The target is cytochrome c5 from Legionella, possibly just one domain of it: MRFLSRLLLLLLSTTLWAASHHPQDFLKEVRGRSDEGRQIVNHYCANCHATKPLIELGAPKIGQASDWEPRLKAGLELLFQQADTGINAMPARGGCFECSDEQLKLAILALLPEKVIIDQKLIKKFLEKTNS

The starting binder is a nanobody of 118 residues: QVQLVESGGGLVRPGGSLRLSCAASGSISGLFLMGWYRQAPGKQRELVARILTDGDADYADSVKGRFTISRDNAKNAVYLQMNSLKPEDTAVYYCNAYRLSGGVSSYWGQGTQVTVSS

The site combines a helical surface with nearby loops. The target's helices present a hydrophobic patch of Leu106, Leu109, Ile117, Ile118, Ile123 and Leu127, bordered by polar residues such as Arg38, Glu102, Gln120, Lys121, Lys124 and Glu128. A loop from Arg31 to Asp35 lies to one side. The nanobody starts with CDR1 and CDR2 around the two lysines, while CDR3 reaches across the hydrophobic patch to Glu102 and the loop.

Residues are numbered sequentially along each chain, not by an antibody convention. All structures and outcomes here are computed predictions, not measurements. Each trial alters the working design, meaning the best one so far, and is judged against it.

## Trial 1: Leu33

Changing Leu33 to Ile gives a poorer predicted binder. This CDR1 leucine rests against the target's Lys124, whose long hydrocarbon stem makes a reasonable partner for a nonpolar side chain. Isoleucine is the same size but branches next to the backbone, which may spoil the fit. The variant has no reliable modelled pose, so its contacts are unknown, and Leu33 stays.

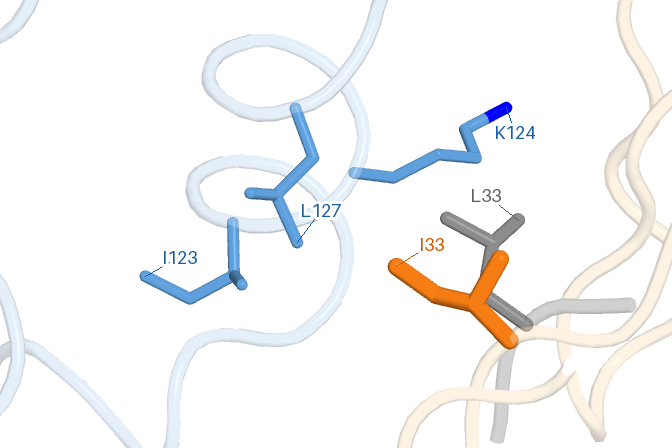
Leu33 to Ile near the target's Ile123, Lys124 and Leu127, with the old side chain in gray, the new one in orange and target residues in blue. Throughout, dashed lines are the polar contacts of just the one model drawn; only those that persist from model to model count as bonds in the text.

## Trial 2: Tyr107

Tyr107 to Trp, in CDR3, is expected to hurt. The tyrosine lies against Gly32 of the target's loop, where the lack of a side chain lets a ring come close to the backbone. Tryptophan is also flat, but may be too broad for this spot. That remains a guess because the variant cannot be placed with confidence. The working design keeps its tyrosine.

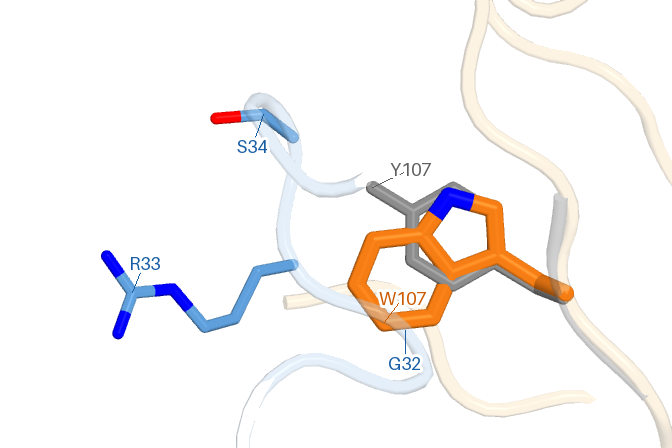
Tyr107 to Trp, laid onto the earlier pose beside the target's Gly32, Arg33 and Ser34.

## Trial 3: Tyr98 and Tyr107

Together, Tyr98 to Trp and Tyr107 to Leu are strongly disfavored by the calculation. Tyr98 in CDR3 does double duty, hydrogen bonding to the target's Glu102 and packing against Leu127. Tryptophan has a different shape and lacks the hydroxyl, while leucine at 107 gives up the flat ring beside the target's Gly32. No trustworthy pose emerges, and either substitution could be responsible. Both are dropped.

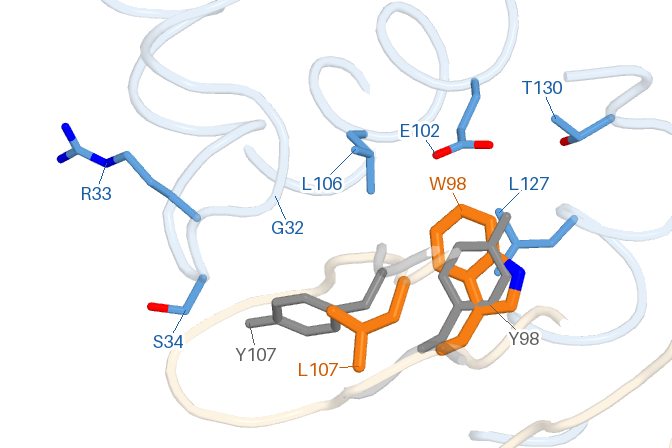
Tyr98 to Trp and Tyr107 to Leu, with the target's Gly32, Glu102 and Leu127.

## Trial 4: Ser105 and Ser106

Ser105 to Ala with Ser106 to Arg leaves predicted binding about where it was. Alanine touches the target's Ser34 just as the serine did. Next door in CDR3, arginine replaces a hydrogen bond to Glu102 with salt bridges to the target's Glu36 and Glu102. The binder's Tyr107 gains contact with Ser34, but its Val104 loses contact with the target's Leu106. The attractive charge pairing brings no net benefit in this combination, which is not kept.

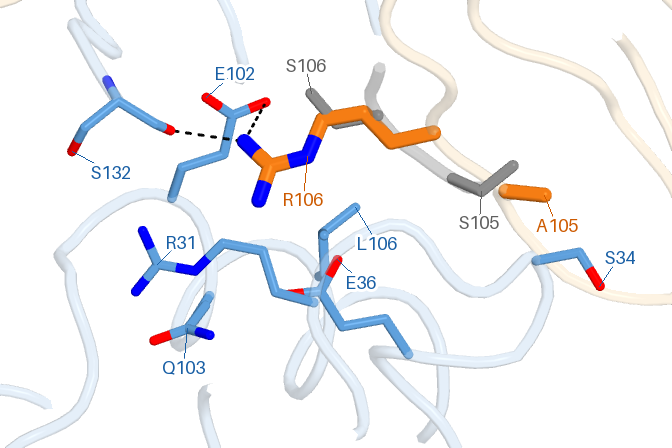
Ser105 to Ala and Ser106 to Arg, near the target's Ser34, Glu36 and Glu102.

## Trial 5: Phe32 and Tyr98

Pairing Phe32 to Tyr with Tyr98 to Ser is expected to reduce affinity sharply. Phe32 in CDR1 sits against the target's Gln120 and Ile123, and tyrosine adds a hydroxyl that would need water or a polar partner. Serine at 98 keeps a hydroxyl but loses the ring that spans the space between the target's Leu127 and Glu102. With no dependable pose and two simultaneous changes, the cause is unresolved. Neither is retained.

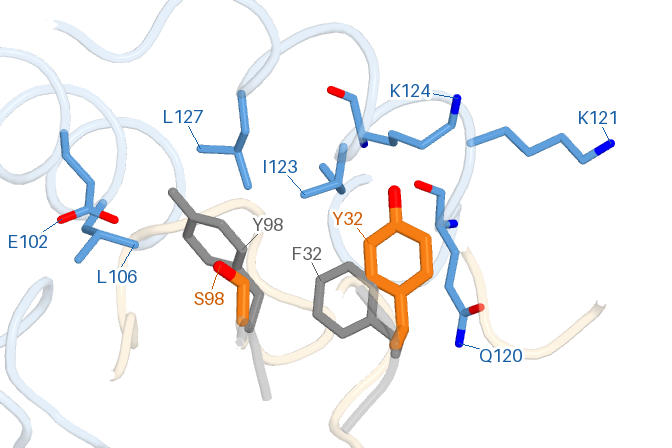
Phe32 to Tyr and Tyr98 to Ser, overlaid on the earlier pose with the target's Glu102, Gln120, Ile123 and Leu127.

## Trial 6: Asn96

Asn96 to His makes little difference to the calculation. At the base of CDR3, the asparagine only grazes the target's Glu102, and histidine is similarly distant from Glu102 and Asn131. Elsewhere, the binder's Tyr37 and Arg45 pick up contacts with Asn131, and Tyr98 hydrogen bonds to the target's Thr130. These additions near the end of the target chain may be too peripheral to matter. Asn96 remains.

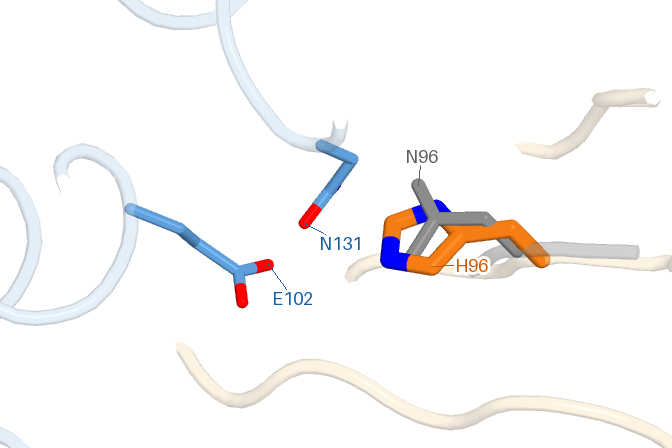
Asn96 to His beside the target's Glu102 and Asn131.

## Trial 7: Leu33

With Leu33 to Val, the nanobody is a much poorer predicted binder. Valine branches near the backbone like isoleucine and is also a carbon smaller, so it may fall short of the target's Lys124. No pose is firm enough to check this, but hydrophobicity alone does not seem sufficient here. The leucine is kept.

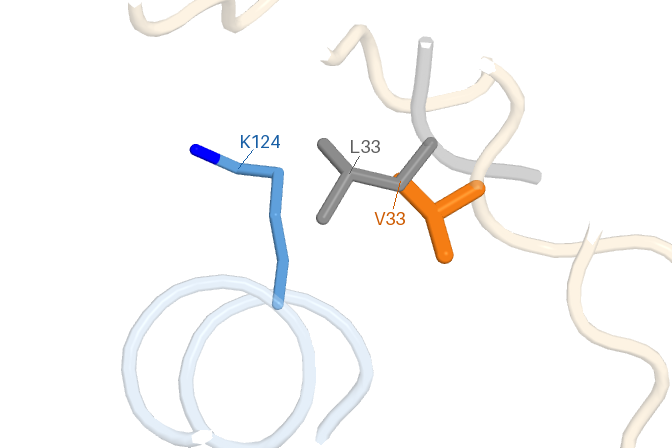
Leu33 to Val next to the target's Lys124.

## Trial 8: Ser106

Ser106 to Arg on its own is expected to enhance affinity. The serine's hydrogen bond to the target's Glu102 again gives way to salt bridges with Glu36 and Glu102, a natural role for a long, positive side chain. This time the backbone at 106 also hydrogen bonds to that of the target's Ser34, while the binder's Tyr107 and Trp108 settle against Ser34 and Gly32. In exchange, Tyr98 loses its bond to Glu102, and Val104 its contact with the target's Leu106.

The comparison with trial 4 suggests that Ala105 offset the arginine's benefit there. Arg106 enters the working design.

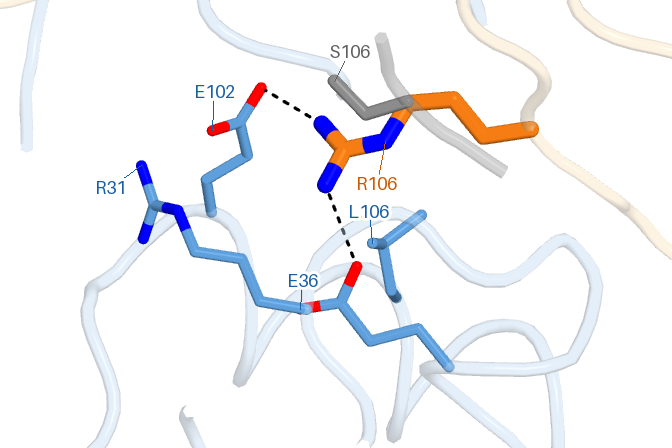
Ser106 to Arg among the target's Arg31, Glu36, Glu102 and Leu106.

## Trial 9: Leu33

The calculation strongly disfavors Leu33 to Thr. Threonine has roughly valine's shape with a polar hydroxyl, and it too yields no credible pose. Isoleucine, valine and threonine all branch at the first side-chain carbon, which suggests that leucine's more distant branch suits the contact with the target's Lys124. Position 33 is left alone.

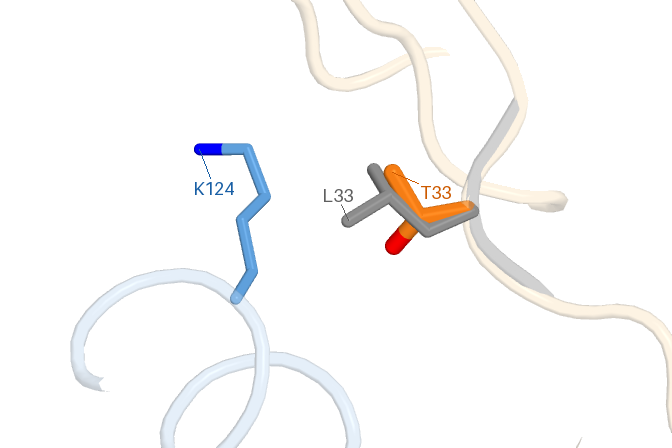
Leu33 to Thr, superimposed on the earlier pose at the target's Lys124.

## Trial 10: Gly102

Gly102 to Ala is expected neither to help nor to hurt. This CDR3 glycine only brushes the target's Glu114. With alanine, a hydrogen bond forms between the binder's backbone and the target's Arg38, while Trp108 loses contact with the target's Gly32. The position seems to have room for a methyl group without gaining from it, and the glycine stays.

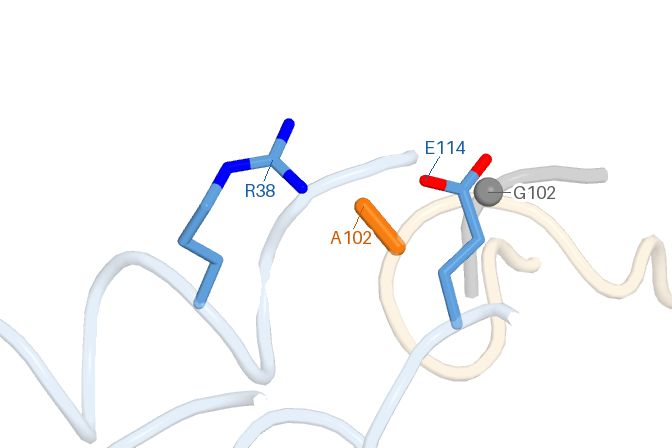
Gly102 to Ala near the target's Arg38 and Glu114.

## Trial 11: Phe32 and Leu100

Phe32 to Val combined with Leu100 to Asp produces a far poorer predicted binder. The first removes the ring lying against the target's Gln120 and Ile123. The second puts a negative charge where a CDR3 leucine meets the target's Ile117, and burying charge against a nonpolar surface is usually costly. Both are plausible causes, but they are not tested separately and the pose is uncertain. The pair is discarded.

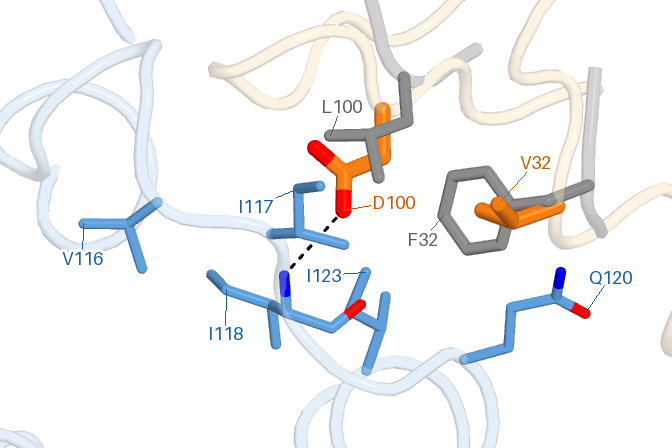
Phe32 to Val and Leu100 to Asp, with the target's Ile117, Ile118, Gln120 and Ile123.

## Trial 12: Val104 and Ser105

Val104 to Tyr plus Ser105 to Thr is expected to reduce affinity. In the working design, Val104 of CDR3 packs against the target's Leu109 and Ile117. Tyrosine keeps Leu109 but trades Ile117 for Ile123, and the binder's Leu100 loses Ile117 as well. Threonine preserves the contact with the target's Ser34. The larger ring may disturb the hydrophobic packing, although an effect of the threonine cannot be excluded. Neither goes forward.

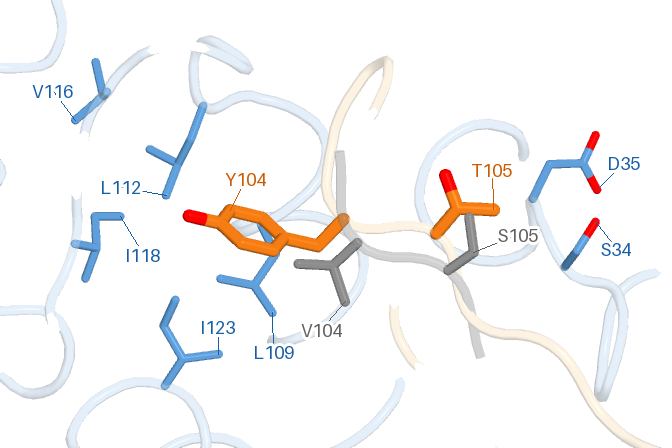
Val104 to Tyr and Ser105 to Thr, with the target's Ser34, Leu109 and Ile123.

## Trial 13: Thr53

After Thr53 to Pro, predicted affinity is essentially unchanged. Both residues sit at the fringe of the interface, scarcely reaching the target's Gln120. Proline restricts the backbone, but this part of CDR2 appears to accommodate it, and no other contacts change. The working design continues with Thr53.

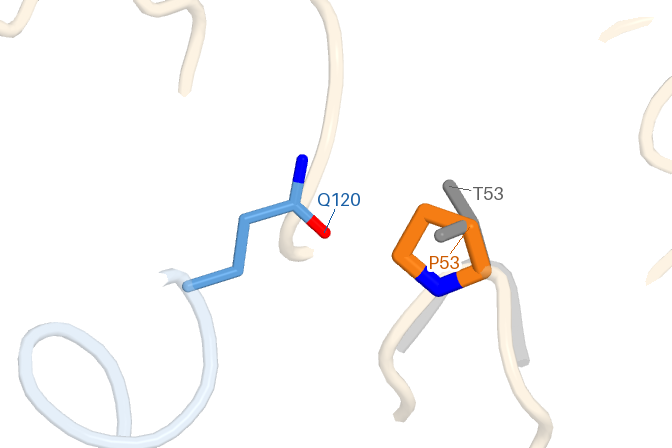
Thr53 to Pro near the target's Gln120.

## Trial 14: Tyr98

Tyr98 to Ile is disfavored by the calculation. With Arg106 present, the tyrosine already lacks its hydrogen bond to the target's Glu102, but it still packs against Leu127. Isoleucine hardly reaches that leucine, which suggests that the ring matters in its own right. Elsewhere, the binder's Arg50 moves away from the target's Lys124 and forms a salt bridge with Glu128, Asp58 comes close to the like-charged Glu128, and Trp108 loses Gly32. Tyr98 is retained.

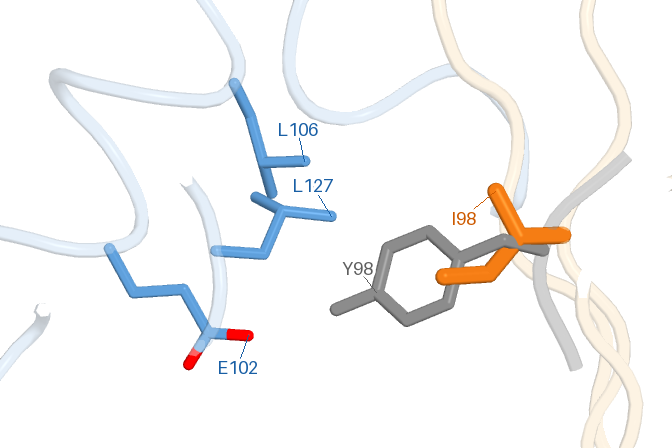
Tyr98 to Ile among the target's Glu102, Leu106 and Leu127.

## Trial 15: Arg50 and Gly103

Arg50 to Gly together with Gly103 to Tyr gives a better predicted binder. Arg50 in CDR2 hydrogen bonds to the target's backbone at Lys124 and Leu127, but also holds its positive charge close to that of Lys124. Glycine gives up both the bonds and the repulsion. In CDR3, position 103 goes from skimming the target's Glu114 to resting a tyrosine against Asp35 and Arg38.

The pose shifts. The binder's Leu33 and framework Leu47 now touch the target's Glu128, and Asp58 comes near its negative charge. Arg106 loses its backbone bond to the target's Ser34, and Trp108 leaves Gly32. Relief of repulsion, the added aromatic surface or both could explain the gain. The working design takes both substitutions.

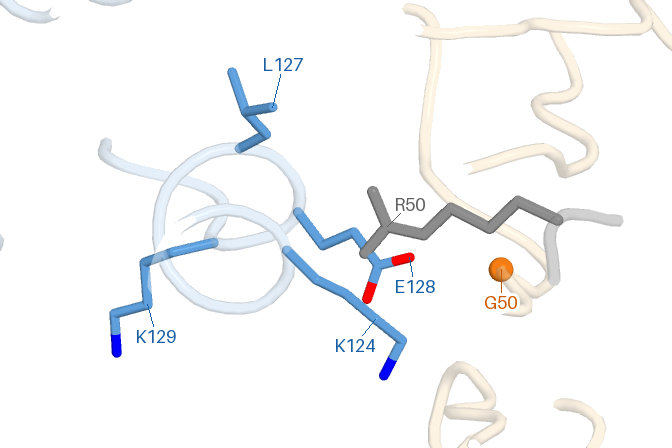
Arg50 to Gly beside the target's Lys124, Leu127 and Glu128.

## Trial 16: Arg106

Arg106 to Tyr is expected to hurt. In the shifted pose, the arginine forms a salt bridge with the target's Glu36 and leans on Leu106, but no longer pairs with Glu102. Tyrosine hydrogen bonds to the target's Arg31 and Glu36 and packs against them, as well as against Glu102 and Leu106. These broader contacts do not explain the decline, though a rigid ring may fit awkwardly among the charged side chains. The tyrosine is not adopted.

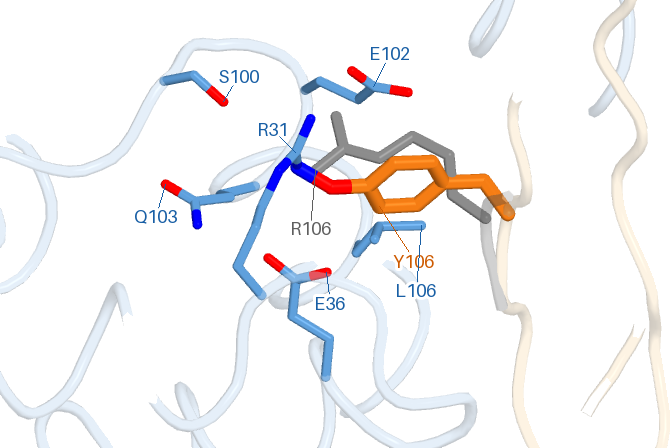
Arg106 to Tyr, surrounded by the target's Arg31, Glu36, Glu102 and Leu106.

## Trial 17: Arg106

Arg106 to Ser, which restores the starting residue, is favored by the calculation. The salt bridge to the target's Glu36 disappears, and serine hydrogen bonds to Glu102 instead. The binder's Tyr98 and framework Trp108 also regain their hydrogen bonds to that glutamate. A small side chain probably leaves room for this network to form.

Arginine was preferred in trial 8, so the better residue here appears to depend on the pose and the other substitutions. Ser106 returns to the working design.

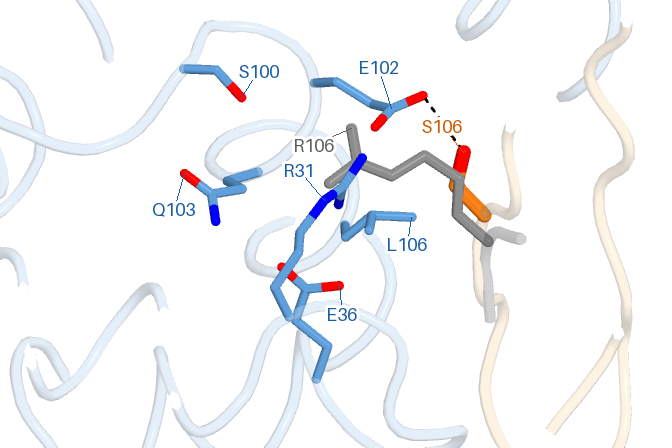
Arg106 to Ser, with the target's Arg31, Glu36, Glu102 and Leu106.

## What the target wants

The best design overall has this sequence: QVQLVESGGGLVRPGGSLRLSCAASGSISGLFLMGWYRQAPGKQRELVAGILTDGDADYADSVKGRFTISRDNAKNAVYLQMNSLKPEDTAVYYCNAYRLSGYVSSYWGQGTQVTVSS

It differs from the start only by Arg50 to Gly and Gly103 to Tyr, yet it is a far better predicted binder, with a confidently modelled interface.

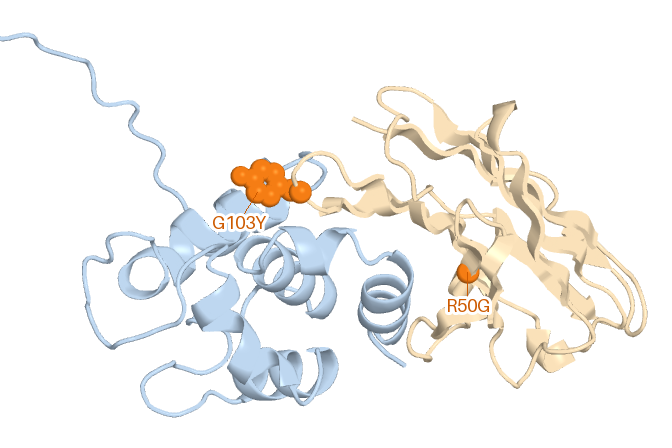
The final complex, with the target in pale blue, the binder in pale orange and the side chains that differ from the start as orange spheres.

The predictions favor closely fitting nonpolar side chains along the target's helices. The binder's Phe32 meets Gln120 and Ile123, Leu100 covers Ile117 and Ile118, and Val104 lies against the target's Leu106 and Leu109, although these binder positions were only altered in pairs. The clearest preferences are for leucine at 33, against Lys124, and tyrosine at 98, against Leu127.

Around that patch, the modelled interface matches the target's polar groups. The binder's Asp56 and Asp58, never varied, pair with Lys121 and Lys124, with Leu52 packed alongside. Glycine at 50 is favored together with tyrosine at 103, which packs against the target's Asp35 and Arg38 and hydrogen bonds to the latter. In that setting, the target's Glu102 is best served by a small serine at 106, bonding alongside Tyr98 and Trp108. Ser105 and Tyr107 line the target's loop at Ser34 and Gly32.

The calculations disfavor side chains branched near the backbone at binder position 33, isoleucine at 98, tryptophan at 107 and tyrosine at 106. More tentatively, they argue against charge or extra bulk on the hydrophobic patch, and against a positive charge beside the target's Lys124. The changes tried at binder positions 53, 96 and 102, on the rim of the interface, offer little predicted benefit.